Nanobody swaps against a DUF4176 domain-containing protein

Target, a DUF4176 domain-containing protein from Eubacteriales: MVMNKKIEQLLPIGTVVRIKGAKKRIMIHGIMIKIGDTNYDYAGVLYPEGLLGTESQIAFQAEDIDKIDFIGFIDAERQAFIAEQVIKQESEESNE

Starting nanobody: EVQLVESGGGLVQAGGSLRLSCAASGSDFALYEYRWYRQAPGKQRELVASISISGRTNYVDSVKGRFTISRDNAENTLYLQMNSLKPEDTAVYYCWDARIGRGGTPYWGQGTQVTVSS

Predicted complex (target, then binder):
């Protein structure tokens, strides 16, 4: 079985990151986001504001990240979810 | 509320240049990915160029070396510098904001027409 390294390398939700050239930090609240025909590694909200009543969510790629200030919670449940997503993606890429 | 307004289109001879602008309302302009799309008559809208939240740029192969996407955070404005224009560049050009808007869809501008005569 060939694991999908991109999915395996995704940061957990709750992670707080700094973006190259930006002043505000972002907390990741979503992964593997599709907008139109584009796949994004992450979606997030401004830190510390979060998702207030007037919402804007920010989609971005791992390559945009400059620094990680805090890594979100990782437990067996999260790791099982990631493993399942890798298997699902490999199944979808198979030629049958 | 986010509004995107394109300008700078027009009629130009092949080989000429145009600079498109997209004025974005609201704060935090620098936090979002922006794109230029174009749609020629009878064709589907296609990506032309993008600039990520960190300033990374990408271009469709047909415009590489001729078009440059940029932004000016002080003026909340996205630009597309188009050089060495060809008749196949004729299209309506749209700016696009990757913000997940109200209702879960991205924001689009109304478009500006670019016509390149041979």
């Amino acid at each position: 079985m060939v694991m999908n390294k991109k999915i395996e390398q995704l940061l957990p939700i709750g992670t707080v990151v700094r973006i190259k050239g930006a002043k505000k930090r972002i907390m990741i609240h979503g992964i593997m986001i599709k907008i139109g025909d584009t796949n994004y590694d992450y979606a997030g909200v401004l830190y510390p504001e979060g998702l207030l009543g007037t919402e804007s969510q920010i989609a971005f790629q791992a390559e945009d990240i400059d620094k990680i200030d805090f890594i979100g919670f990782i437990d067996a449940e999260r790791q099982a979810f990631i493993a399942e997503q890798v298997i699902k993606q490999e199944s979808e890429e198979s030629n049958e | 509320e986010v509004q995107l307004v394109e300008s700078g289109g027009g009629l130009v001879q092949a080989g000429g240049s145009l600079r498109l602008s997209c004025a974005a309302s609201g704060s935090d302009f620098a936090l979002y990915e922006y794109r230029w799309y174009r749609q020629a008559p009878g064709k589907q809208r296609e990506l032309v160029a993008s600039i990520s939240i960190s300033g990374r740029t990408n271009y469709v192969d047909s415009v590489k070396g001729r078009f440059t996407i940029s932004r000016d955070n002080a003026e909340n404005t996205l630009y597309l510098q188009m050089n060495s224009l060809k008749p196949e560049d004729t299209a309506v050009y749209y700016c696009w904001d990757a913000r997940i808007g109200r209702g879960g869809t991205p924001y689009w501008g109304q478009g500006t027409q670019v016509t390149v005569s041979s």

The site combined a hydrophobic surface, including target I19, I35, L46, I58 and F60, with polar groups such as target T38, Y40, E63 and D64. In the starting binder, CDR1 lay against target L46 and I58 and hydrogen-bonded to T38 and Y40. CDR2 covered target I19 and F60 and engaged D64, while CDR3 rested on target I35 and Q57. Numbering is sequential along each chain and follows no antibody scheme.

All structures and binding outcomes were computed from modelled complexes, and none was measured. At each step, a script applied swaps to the best design so far, called the parent.

Step 1. The predicted binding outlook for L31->Y/A98->R was positive. In CDR1, L31 had rested only on target L46, whereas Y31 also reached A22, K24 and I58 and hydrogen-bonded to the K24 backbone. In CDR3, A98 had only grazed the target, but R98 hydrogen-bonded to target T38 and the I35 backbone and formed a salt bridge with D37. Either longer side chain could have supplied the gain. This design became the parent.

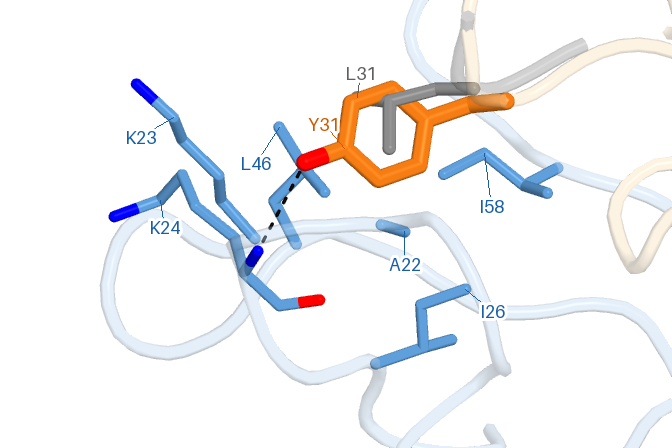
L31->Y near target A22, K24, L46 and I58, with the old side chain gray, the new one orange and target residues blue. Each close-up shows one of several predicted models, with close polar atoms joined by dashes; the text follows the consensus of the predictions, so the two can differ.

Step 2. Swapped into the parent, R99->Y/I100->V impaired predicted binding. CDR3 position 99 stayed marginal beside target E55, while V100 kept contact with target I35, Q57 and A59 but lost I58. Hydrogen bonds to the target backbone also disappeared elsewhere. The shorter valine may have covered this surface less well, and the parent was kept.

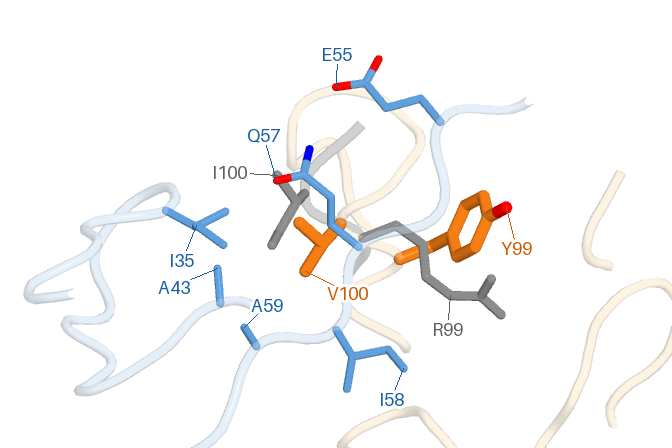
R99->Y/I100->V near target I35, E55, Q57, I58 and A59.

Step 3. Engineered into the parent, Y31->F/Y107->M loosened modelled binding. F31 retained the ring's packing and added target I26 but, lacking a hydroxyl, lost the bond to the K24 backbone. In CDR3, M107 gave up a hydrogen bond to target E55. Either polar loss could have mattered, and neither swap was retained.

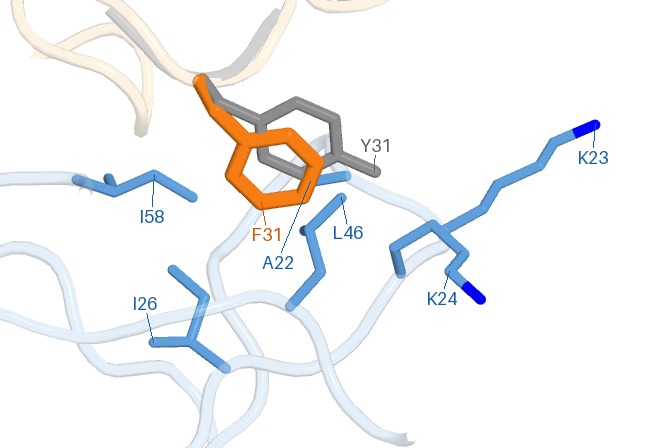
Y31->F among target A22, K24, I26, L46 and I58.

Step 4. R98->P/G101->S pushed predicted binding sharply downward. Proline lost the arginine's bonds to target I35, D37 and T38, and S101 lost the glycine's backbone hydrogen bond to target T54. Both swaps may also have restricted the shape of CDR3. The parent stood.

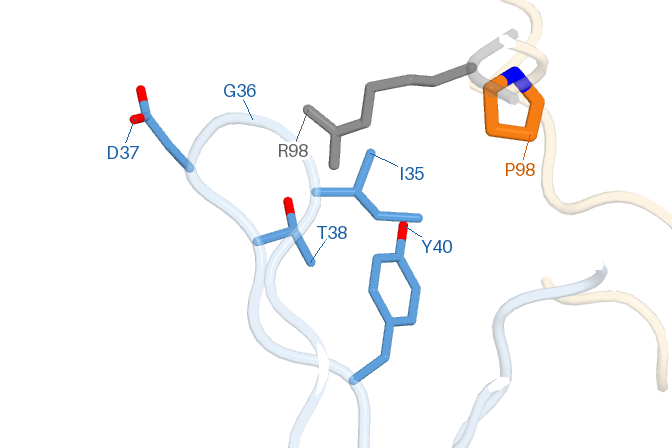
R98->P beside target I35, D37, T38 and Y40.

Step 5. For S52->G/R98->S, the computed outlook was strongly negative. The variant could not be placed reliably, so its contacts were unknown. Glycine removed the CDR2 hydroxyl that had bonded to target D64, and serine was probably too short to replace R98 at target I35, D37 and T38. Both swaps were dropped.

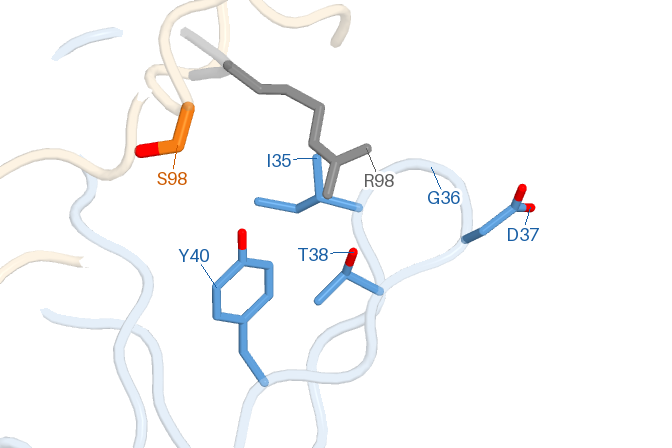
R98->S beside target I35, D37, T38 and Y40.

Step 6. Introduced into the parent, Y31->W/Y32->H boosted predicted binding. W31 lost the hydrogen bond to target K24 but extended the tyrosine's packing to target I19 and I26. Its neighbour H32 only brushed target E55 and Q57, where Y32 had bonded to the E55 backbone. Broader hydrophobic coverage by the indole plausibly outweighed the lost bonds, although neither swap was tested alone. This design became the parent.

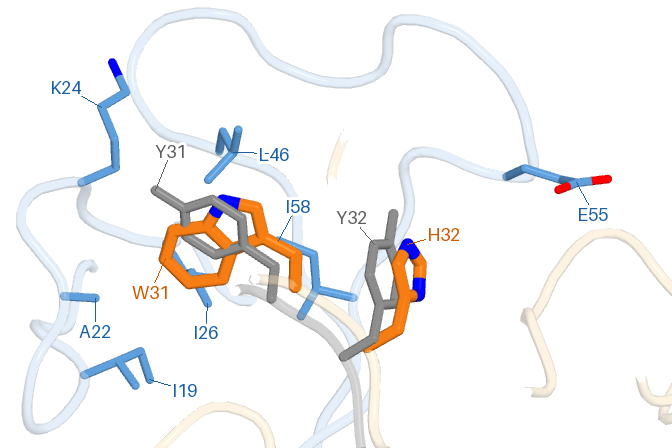
Y31->W/Y32->H with target I19, K24, I26, L46, E55 and I58.

Step 7. Built into the new parent, R35->Y/R56->D greatly loosened modelled binding. No dependable complex emerged. Binder R35 had hydrogen-bonded to target T38, and R56 in CDR2 had formed a salt bridge with target D64. An aspartate facing target E63 and D64 would probably be repelled, though the tyrosine may also have contributed. The parent was kept.

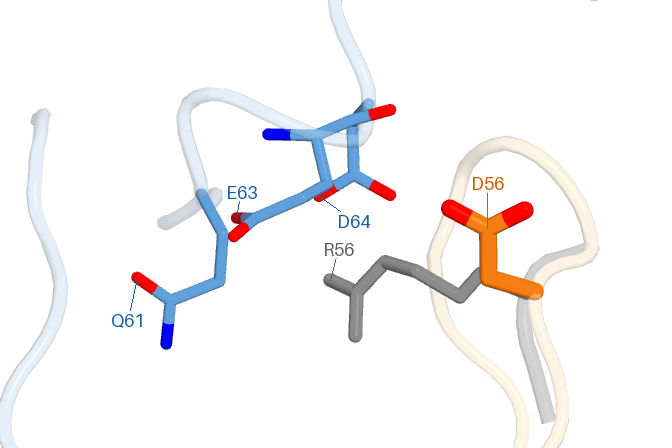
R56->D near target Q61, E63 and D64, with the variant laid onto the parent's pose.

Step 8. W31->R/H32->L drove predicted binding far downward. The variant's position on the target was uncertain. Arginine replaced a broad ring with a flexible, charged chain, probably a poor match for target I19, I26, L46 and I58, whereas H32 had little contact to lose. The pair was discarded.

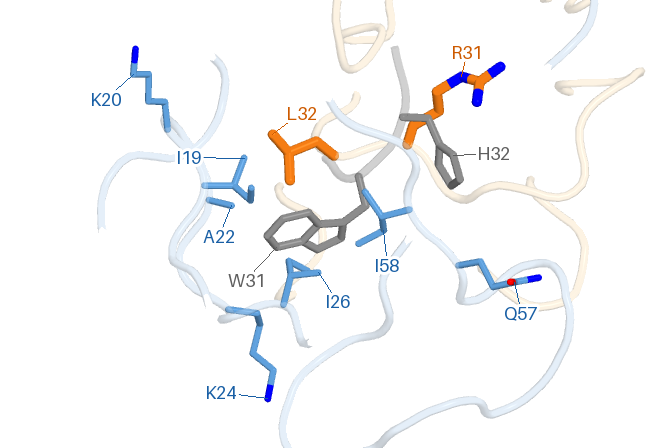
W31->R/H32->L near target I19, A22, K24, I26 and I58.

Step 9. The predicted outlook for D28->N/R56->G was negative. CDR1 position 28 went from no stable contact to a glancing one with target E55 and S56. G56 lost the arginine's packing against target Q61 and E63 and its salt bridge with D64, the likelier source of the decline. The parent remained.

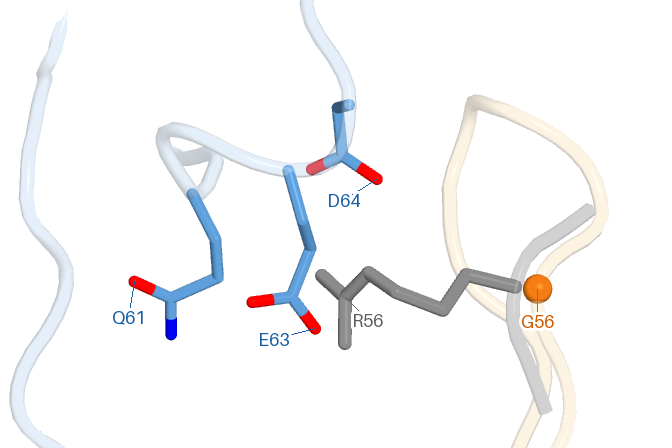
R56->G opposite target Q61, E63 and D64.

Step 10. Swapped into the parent, S54->L/Y107->W severely impaired computed binding. The model gave no trustworthy arrangement. In CDR2, S54 had fitted against target K20 and bonded to D64, while Y107 had bonded to target E55. Both swaps removed a hydroxyl and added bulk, so lost bonds or crowding could have been responsible. Neither was kept.

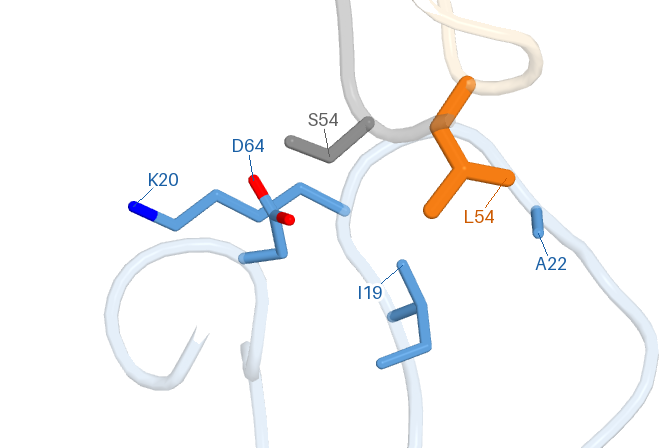
S54->L beside target I19, K20, A22 and D64.

Step 11. Engineered into the parent, S54->I/R102->F markedly loosened predicted binding. Again the binder could not be placed with confidence. R102 in CDR3 had only skimmed target E55, so suspicion fell on putting another bulky hydrophobe beside target D64, although the swaps were not separated. The parent stood.

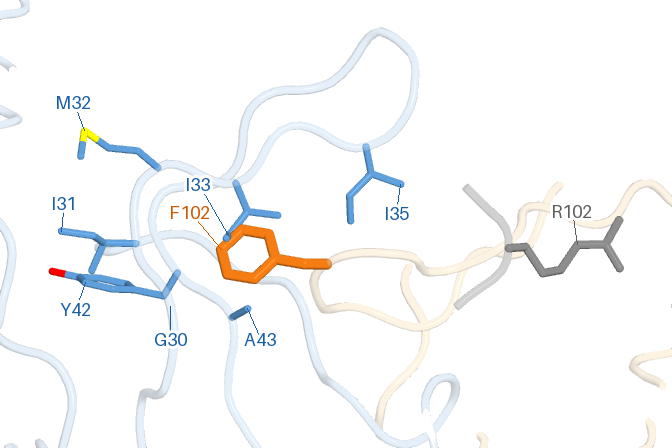
R102->F near target M32, I33, I35 and Y42, with the variant laid onto the parent's pose.

Step 12. R99->W/G101->A pushed modelled binding downward. In this parent, R99 had formed a salt bridge with target E55, which W99 merely lay against. A101 made closer contact with target T54 and E55 than glycine had, but binder Y107 lost its bond to E55. Packing apparently did not compensate for the carboxylate's lost polar partners, and the swaps were dropped.

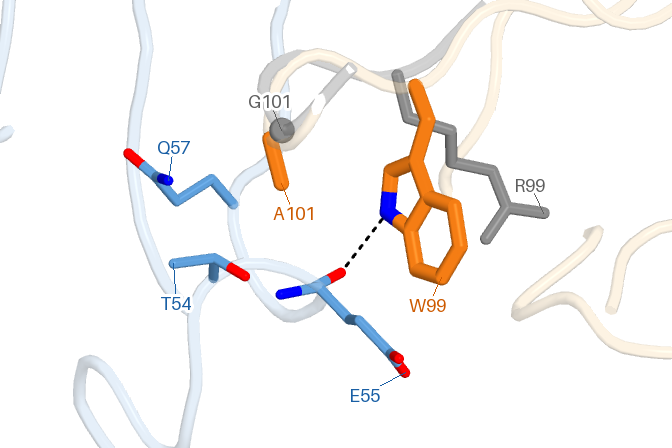
R99->W/G101->A with target T54, E55 and Q57.

Step 13. For S52->T/R56->K, the predicted outlook was strongly negative. T52 preserved the hydrogen bond to target D64, but K56 touched only target E63, losing Q61 and the D64 salt bridge. Arginine's reach and geometry may have mattered beyond its charge. The contacts did not explain why this pair fared worse than the one containing G56. The parent was kept.

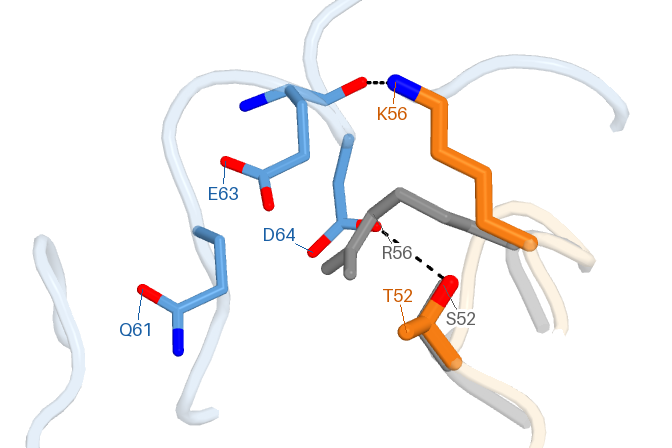
S52->T/R56->K facing target Q61, E63 and D64.

Step 14. Placed in the parent, S54->G/G104->T impaired predicted binding. G54 bonded to target D64 through its backbone but lost the serine's packing against K20 and D64. In CDR3, T104 settled on target G36, which glycine had only grazed. The missing serine side chain may have outweighed that addition, and the parent remained.

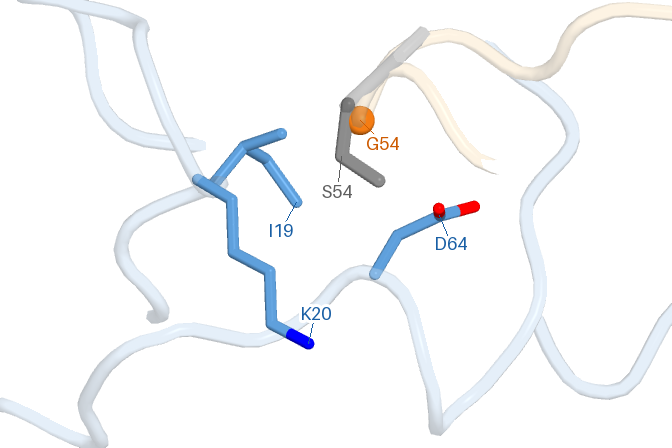
S54->G beside target I19, K20 and D64.

Step 15. Built into the parent, S54->G/R98->K loosened computed binding. This time G54 scarcely reached target D64. K98 kept the arginine's packing against target I35 and its salt bridge with D37, but lost the hydrogen bonds to T38 and the I35 backbone. Losses in either loop could have explained the result, and neither swap was retained.

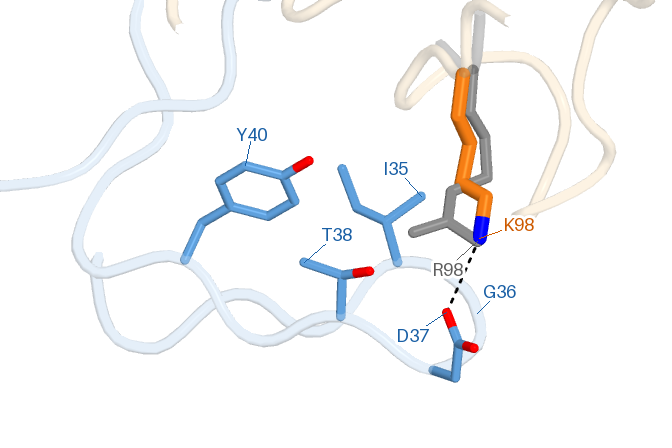
R98->K near target I35, D37, T38 and Y40.

Step 16. I100->M/R102->Y pushed predicted binding upward. M100 met the same target residues as isoleucine had (I35, Q57 and A59), and position 102 stayed peripheral to target E55. Nearby, binder R98 gained packing against target Y40 and lost its salt bridge with D37. Flexible methionine may have fitted better, but the contacts did not clearly explain the gain. Both swaps were kept.

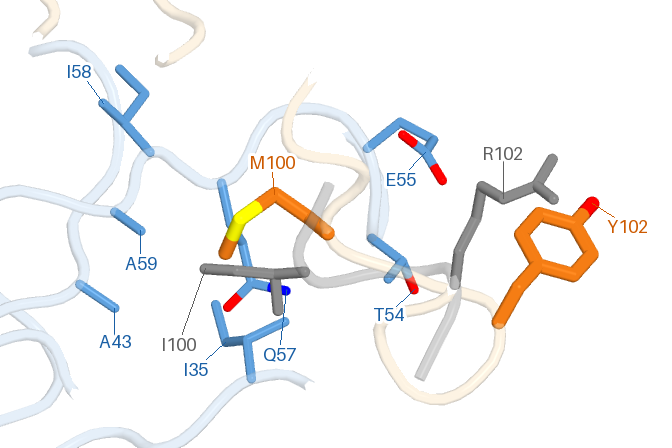
I100->M/R102->Y with target I35, E55, Q57 and A59.

The best design came from step 16 and carried L31->W/Y32->H/A98->R/I100->M/R102->Y. It had a confidently modelled interface and was predicted to bind far better than the start.

Final nanobody: EVQLVESGGGLVQAGGSLRLSCAASGSDFAWHEYRWYRQAPGKQRELVASISISGRTNYVDSVKGRFTISRDNAENTLYLQMNSLKPEDTAVYYCWDRRMGYGGTPYWGQGTQVTVSS

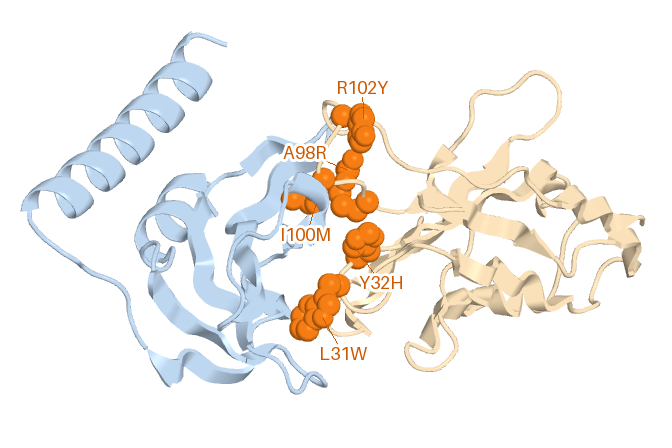
The final complex, with the target pale blue, the binder pale orange and side chains differing from the start as orange spheres.

Overall, the predictions favored a binder that gripped this target with all three loops. In CDR1, they favored tryptophan at position 31, spread over target I19, I26, L46 and I58, while binder E33 and R35 bonded to target Y40 and T38. In CDR2, they favored small hydroxyl side chains at 52 and 54 and arginine at 56, all converging on target D64, with binder I53 on the adjacent hydrophobic surface. In CDR3, they favored arginine at 98, reaching the target I35 backbone, and a long hydrophobic side chain at 100, over target I35, Q57 and A59.

Because swaps came in pairs, individual preferences remained inferences. With that limit, the predictions argued against a charged residue at binder position 31, glycine or bulky hydrophobes at 54, a shorter side chain at 100, and removal of polar partners for target E55 at binder positions 99 and 107. They also disfavored every tested replacement of binder R56 or R98, even lysine.